User: The target is the YpdA family putative bacillithiol disulfide reductase from the FCB group.

Target sequence: MERKRGKQGILFRPFILSSIRPFALSSFPLSPGVPLYDIIIIGAGPAGLSAAYAARNAGLNYLVIERGCIVHTIYQFPTGMTFYSTPELISLGDVPMIVQSQKPTREEALNYYLKFVETQHLNIHTYEEVRSVTGHDGDFTIQSISQTTGEQAHRTRKVIIATGAFDQASTLNIPGEELPKVHHYFKEAHPFFNRDVLVIGGKSSAVETALSLYRAGARVTMSYRRSKFTGIKYWVFPDLENRIKEGSITALMNSTTKEIRPAEVVLHVAGQDRTIPNDFVFCMIGHEPDVQFLNSVGVQVRPEDRRPIYNPDTFETDTQGIYIIGVITAGNVSSETFIENSRMHGPKVVEHIKSLIC

Starting minibinder: NPMVEKIKELAEELQKQMDILLLADAKEHEEAKEKAIEAQEELDEAMEEFYEEYGDDEELKQQIYEIMEPIEDPLQNFLNWQKLQ

Predicted structure:
């Protein structure tokens, strides 16, 4: 059955007029041309939402700009996932998270943050990607592209970067990678029953994706550029090896993908091009902080652990007037910053910024 | 096989610590989290050692598969939660 060309689940234009909404205009400064915000927050994850909540409560003019949906990183995790955090440890402000059992599911967390934004009237532009931050402390210009209104320019005194640790999917940079059948995240296997699926990668997320797809009845081929699976937890190997031995999953080691087409994929295997039938592709080759974006706004990142350079007391980066909060502050050292403690970053950074503005 | 038995014990311990963490309240959370992560790291190390020594032993690898298969889903959920870090 031929699927109609679908958008990535985005059929509506929420907040199309949010930057110029009639009721929000009373909170913007009256100046010629472009309104001046006190704070623009880049990212609408839990840390970004905590900062927006704090800014609203402080009476500051603010805007959140998010390239995906609210709490996009949480949305990209598998359906039905259970958080090991208690509701108290991940709720924001004095707004309780209500859950069915002792711990929230992904769906309960998504509902909580959505209702938090709604009931607290947070000013958020979704599906708007920041392309550059220019200027200096007290007068930054943020260039962005909205999926609905095109190019935008926003002015602000301060910038808070609240992008998550999984904000940037790694790309292959090959023809056809942009096709709708290409996925960089795995949420569920159900839609892929009886389909030809290519999983690109050889680390834990690729292996787990392949195994889940196989169990849902997909015809799975894996492609990995090395001769052995690497950088994964060894406890998944027994399952994967059995599926490869029995022929249930086809593994093409020492292979690269050259081109993705609507009904087939061209691979380079053992020095030769091969074309195989294909309905869907999962590019499971990694996710990381957007280091290129951080560098472009003057935030230096340590190469060894990808930790941004900032003042831990104020969250200010090496670029005066630009702050960084949330799980991204730990870089690759995840044990130091969790969603549970990063939710307190918003109140702290906003209190500091308020002291500078007022 | 002593390594297989060790891995079985570590897998059982990891499942126990994940269950304790799943039931922990906010006061108990940090200690329970630390213990679950330690158990996971101990299992990872034992599994790495096993594959270095017995990676070609199909019978022993099948025993490892049987030990790990029942906990694959909860362990994956635990690891996904850690990625929110």
């Amino acid at each position: 059955m031929e699927r109609k060309r679908g958008k990535q689940g985005i059929l509506f234009r929420p907040f199309i007029l949010s930057s110029i909404r009639p009721f929000a205009l009373s909170s913007f400064p009256l100046s010629p041309g472009v309104p001046l915000y006190d704070i623009i927050i880049i990212g609408a994850g839990p840390a970004g939402l905590s900062a927006a909540y704090a800014a609203r409560n402080a009476g500051l003019n603010y805007l959140v700009i998010e390239r995906g949906c609210i709490v996009h990183t949480i949305y990209q995790f598998p359906t039905g996932m259970t958080f090991y955090s208690t509701p108290e440890l991940i709720s924001l402000g004095d707004v309780p998270m209500i859950v069915q059992s002792q711990k929230p599911t992904r769906e309960e967390a998504l509902n909580y943050y959505l209702k938090f934004v709604e009931t607290q009237h947070l000013n958020i532009h979704t599906y708007e990607e920041v392309r550059s931050v220019t200027g200096h402390d007290g007068d930054f210009t943020i260039q962005s592209i909205s999926q609905t209104t095109g190019e935008q320019a926003h002015r602000t005194r301060k910038v808070i970067i609240a992008t998550g640790a999984f904000d940037q999917a790694s790309t292959l940079n090959i023809p056809g990678e942009e096709l709708p059948k290409v996925h960089h995240y795995f949420k569920e296997a159900h839609p892929f029953f009886n389909r030809d699926v290519l999983v690109i990668g050889g680390k834990s997320s690729a292996v787990e994706t392949a195994l889940s797809l196989y169990r849902a009845g997909a015809r799975v081929t894996m492609s990995y550029r090395r001769s052995k699976f690497t950088g994964i937890k060894y406890w998944v190997f027994p399952d994967l090896e059995n599926r490869i031995k029995e022929g249930s999953i086809t593994a093409l080691m020492n292979s690269t993908t050259k081109e993705i087409r609507p009904a087939e994929v061209v691979l380079h295997v053992a020095g030769q091009d091969r074309t195989i039938p294909n309905d869907f592709v999962f590019c499971m080759i990694g996710h990381e902080p957007d280091v290129q974006f951080l560098n472009s706004v003057g935030v230096q990142v340590r190469p060894e652990d990808r930790r941004p350079i900032y003042n831990p007391d104020t969250f200010e980066t090496d670029t005066q007037g630009i702050y960084i909060i949330g799980v991204i502050t730990a870089g690759n050292v995840s044990s130091e910053t969790f969603i549970e403690n990063s939710r307190m970053h918003g109140p702290k950074v906003v209190e500091h910024i308020k002291s500078l503005i007022c | 096989n002593p390594m297989v038995e060790k891995i079985k014990e570590l897998a059982e311990e990891l499942q126990k610590q994940m269950d304790i963490l799943l039931l922990a309240d906010a006061k108990e959370h940090e200690e329970a989290k630390e213990k679950a992560i330690e158990a996971q790291e101990e299992l990872d190390e034992a599994m790495e050692e096993f594959y270095e020594e017995y990676g070609d032993d199909e019978e022993l690898k099948q025993q490892i598969y049987e030990i790990m298969e029942p906990i694959e889903d909860p362990l994956q959920n635990f690891l996904n939660w850690q990625k929110l870090q």

All structures and binding changes here are computational predictions, not experimental observations.

Is the binder with Q76S worse at binding the target than the starting design?

Advisor: No, it is predicted to be about equivalent. Serine keeps the hydrogen bond that Gln76 makes to target Glu208 but gives up the packing against it, which suggests that this packing matters little. The starting design stays.

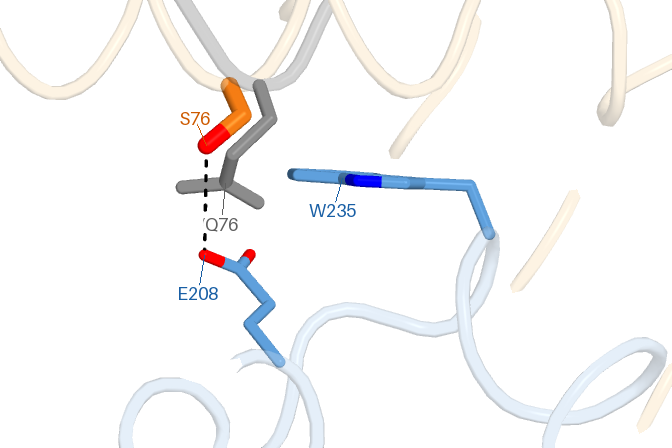
Q76S near target Glu208 and Trp235, with the old side chain gray, the new one orange and target residues blue. Throughout, dashed lines are the polar contacts of just the one model drawn; the text counts only contacts that most of the models share.

User: Is M18F likely to make the binder stickier?

Advisor: No, it is predicted to be less sticky, and is dropped. In helix 1, methionine and phenylalanine both only graze target Tyr84, so the local contacts don't explain the decline. Elsewhere, packing on target Phe338 grows, while binder Asp44 loses its salt bridge to target Lys233.

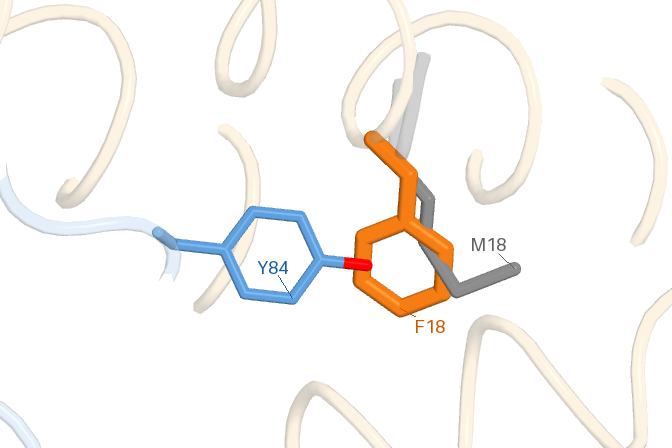
M18F beside target Tyr84.

User: Are E30R and E72D together predicted to strengthen or weaken binding?

Advisor: Neither; predicted binding stays about the same. The old glutamates sit near like charges, target Glu340 and Asp239 respectively. Arg30 finds no lasting partner, while Asp72 forms a salt bridge to target Lys233 and a hydrogen bond to Trp235. Binder Asp44 loses its own bridge to that lysine, perhaps cancelling the gain. Neither replacement is kept.

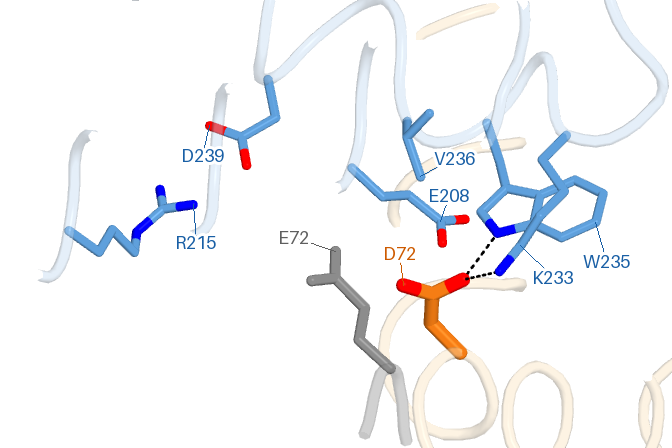
E72D among target Lys233, Trp235 and Asp239.

User: Is K33E with M68E likely to harm binding?

Advisor: Yes, the predicted harm is large, and both are discarded. Originally, Lys33 in helix 2 lies against target Phe338 and pairs with Glu340, while Met68 in helix 3 rests on target Trp235. The variant cannot be placed reliably on the target. Charge repulsion at 33 or a buried charge at 68 could be responsible.

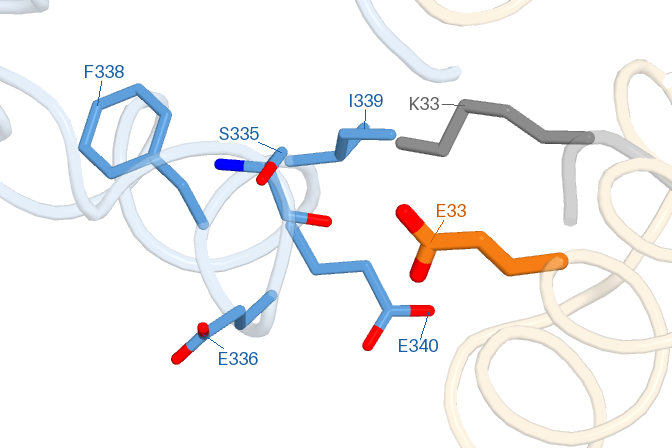
K33E near target Phe338 and Glu340.

User: Comment on whether L21K favours or disfavours binding.

Advisor: It strongly disfavours predicted binding, so leucine stays. Leu21 in helix 1 packs against target Tyr84 and makes a backbone hydrogen bond to Lys103. With lysine, no dependable binding arrangement emerges, possibly because a flexible, charged side chain covers the aromatic ring poorly.

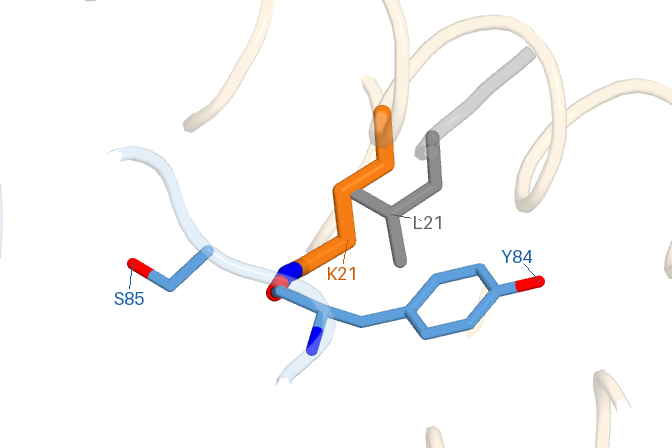
L21K beside target Tyr84 and Ser85.

User: Is the L22R design worse at binding than the best design so far?

Advisor: No, it is computed to be about equivalent, and is not adopted. Arg22 loses leucine's packing against target Lys103 but retains the backbone hydrogen bond to it and the contact with Tyr84. Arginine's hydrocarbon stem may stand in for leucine at this helix 1 position.

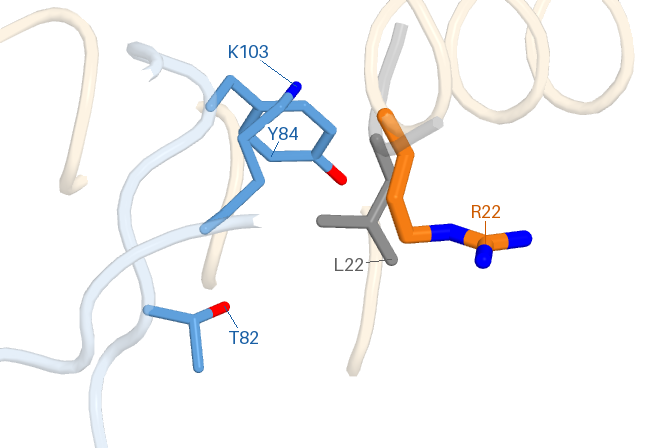
L22R near target Tyr84 and Lys103.

User: Is L21H likely to make the binder stickier?

Advisor: No, it is expected to be far less sticky, and is rejected. Where Leu21 sits against target Tyr84, histidine leaves the binder without a convincing placement. Together with the lysine result, this suggests that the position needs a nonpolar side chain.

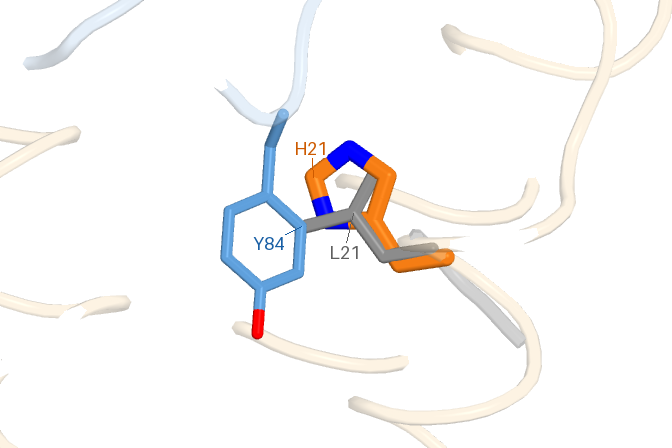
L21H beside target Tyr84.

User: Is K33G with L79F predicted to strengthen or weaken binding?

Advisor: It is predicted to weaken it, so neither is kept. Gly33 gives up lysine's contacts with target Phe338 and Glu340, and glycine may also loosen helix 2. In helix 4, Phe79 keeps leucine's contact with target Trp235 and adds Lys233. The losses at 33 are a plausible cause, but neither replacement is tested alone.

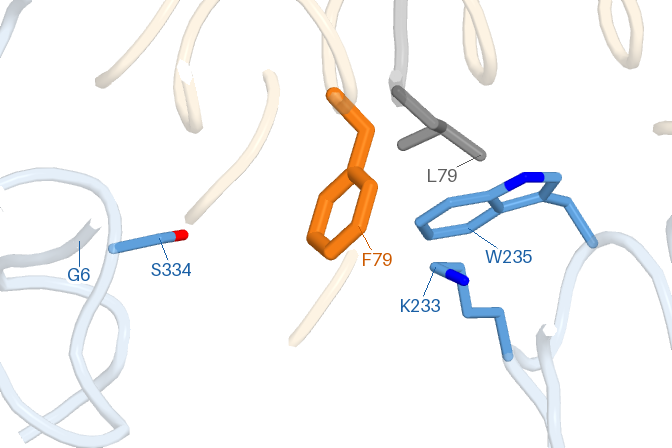
L79F near target Lys233 and Trp235.

User: Are E69F and L75I together likely to be harmful?

Advisor: No, they are predicted to be beneficial, and this becomes the best design so far. Glu69 in helix 3 has no stable target contact, whereas Phe69 lies against target Arg215 and Asp239. Ile75 touches target Trp235 as leucine does, and binder Gln40 and Asp44 now reach that ring too. The added packing may explain the gain, though the credit belongs to the pair.

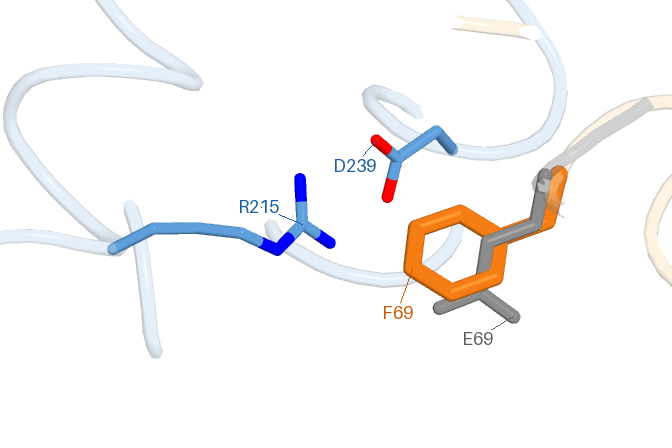
E69F beside target Arg215 and Asp239.

User: Comment on whether adding D25W and N77G favours or disfavours binding.

Advisor: The pair heavily disfavours modelled binding and is dropped. Asp25, in a loop, only brushes target Thr86, while Asn77 in helix 4 hydrogen-bonds to the backbone of target Thr82. The variant's position on the target is uncertain. Tryptophan might crowd the loop, or glycine might cost that bond and destabilize the helix.

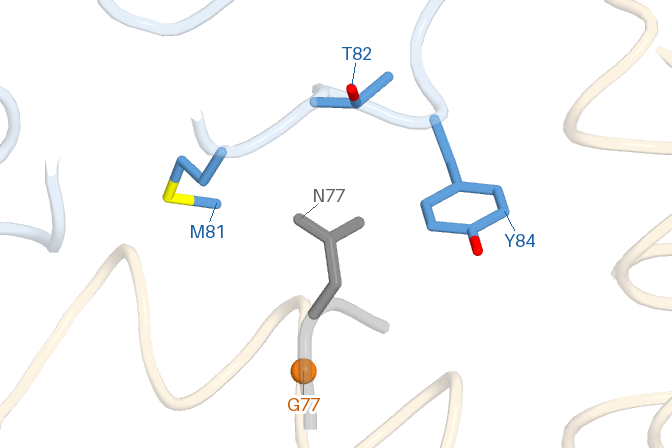
N77G near target Met81, Thr82 and Tyr84, with the variant superimposed on the earlier design's pose.

User: Is the L23E design worse at binding than the best design so far?

Advisor: No, predicted binding is about equivalent, and Leu23 stays. Either side chain at this helix 1 position only skims target Gln102 and Lys103, so the new negative charge apparently gains little from the nearby lysine.

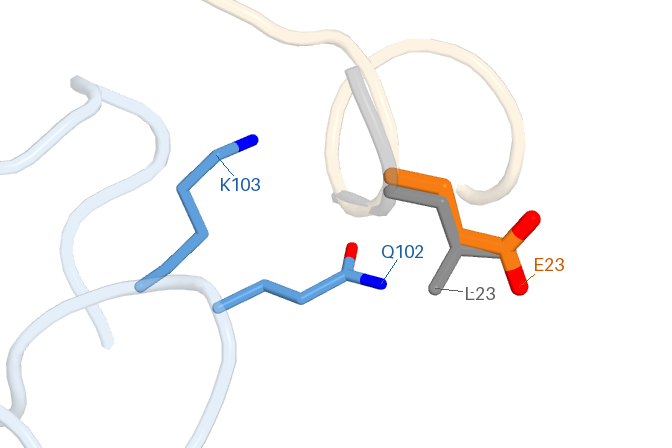
L23E near target Gln102 and Lys103.

User: Are H29N and E72Q likely to make the binder stickier?

Advisor: Yes, it is predicted to be stickier, and both join the best design so far. His29 in helix 2 contacts target Leu89 and Glu340. Asn29 leaves that glutamate, packs against target Thr86 and Leu89, and hydrogen-bonds to Lys103 and the Tyr84 backbone. In helix 4, Gln72 swaps glutamate's like-charge encounter with target Asp239 for a hydrogen bond. Both amides seem better matched to their neighbours, though their separate effects are unknown.

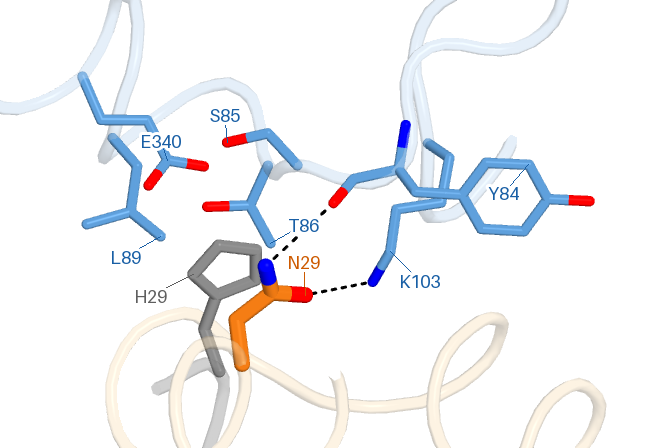
H29N among target Tyr84, Thr86, Leu89, Lys103 and Glu340.

User: Is K61R with Q76S predicted to strengthen or weaken binding?

Advisor: Neither; predicted binding is about unchanged, and the pair is not kept. Arg61 in helix 3 preserves lysine's salt bridge to target Glu241 but approaches the like charge of Lys245. Ser76 trades glutamine's contacts with target Glu208 for a hydrogen bond and packing with Trp235, while binder Gln40 and Asp44 lose that ring. Gains and losses may balance.

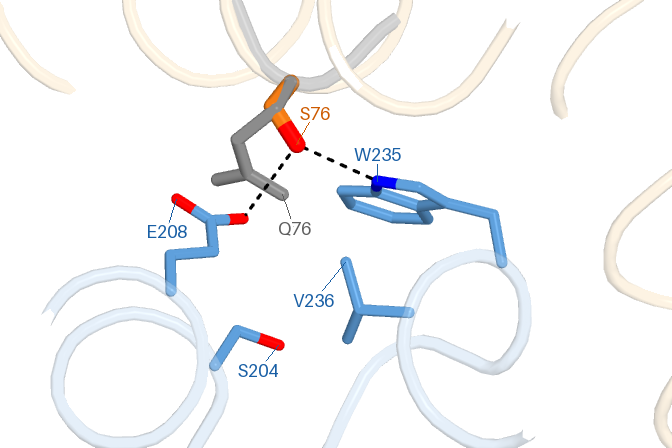
Q76S near target Glu208, Trp235 and Val236.

User: Is L79D likely to be harmful to binding?

Advisor: No, it is predicted to be beneficial, and is carried forward. In the best design so far, Leu79 in helix 4 packs against target Lys233; Asp79 touches both that lysine and target Trp235. A negative charge may suit the lysine's surroundings, although no salt bridge is modelled. Elsewhere, binder Met47 gains packing with target Trp235, and binder Tyr65 a hydrogen bond to target Arg243.

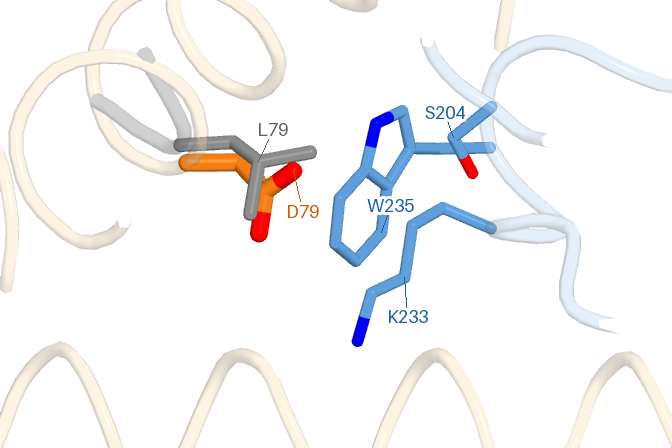
L79D beside target Lys233 and Trp235.

User: Comment on whether A24P with E48Q favours or disfavours binding.

Advisor: It disfavours predicted binding, and is not kept. In the loop, Ala24 makes a backbone hydrogen bond to target Lys103. Proline, which has no backbone NH, loses it and leans on target Gln102. Nearby, binder Asn29 loses its hold on target Tyr84 and Thr86. Gln48 packs against target Tyr234 just as glutamate does, so proline is the likelier cause, though it is not isolated.

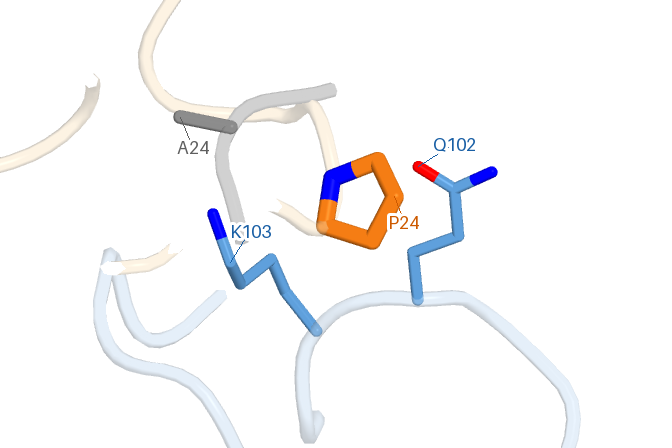
A24P near target Gln102 and Lys103.

User: Which design is best overall?

Advisor: The one carrying H29N, E69F, E72Q, L75I and L79D. It is predicted to bind far better than the starting design, with a confidently modelled interface.

Its sequence: NPMVEKIKELAEELQKQMDILLLADAKENEEAKEKAIEAQEELDEAMEEFYEEYGDDEELKQQIYEIMFPIQDPIQNFDNWQKLQ

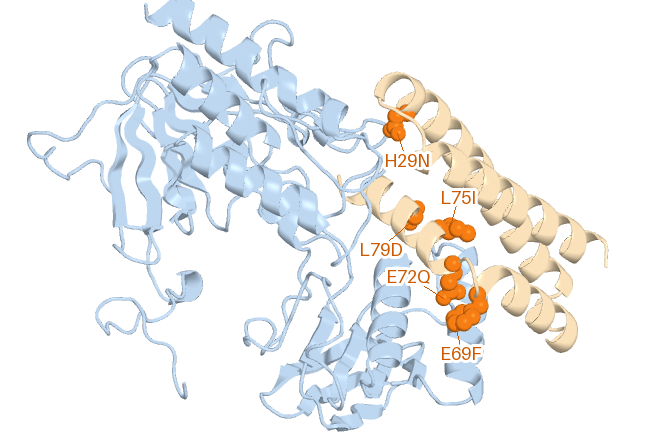
The whole final complex, with the target pale blue, the binder pale orange and side chains that differ from the start as orange spheres.

User: What does this target want from a binder?

Advisor: The predictions favour nonpolar packing around the target's Tyr84 and Trp235. Binder Leu21, Phe78 and Trp81 help cover the tyrosine, while Met47, Met68 and Ile75 meet the tryptophan. Position 21 appears to need its hydrophobic side chain, whereas 22 and 23 tolerate a charge and 76 accepts serine.

Around these patches, they favour aspartate at binder position 79, near target Lys233. On the evidence of paired replacements, they also favour an aromatic ring at 69 against target Arg215 and Asp239, a neutral amide at 72 facing that aspartate, and a small amide at 29 bonding to target Tyr84 and Lys103.

They argue against lysine or histidine at binder position 21. Less certainly, since these come in pairs, they discourage glutamate at 33 or 68, glycine at 33 or 77, and proline at 24 or tryptophan at 25 in the loop.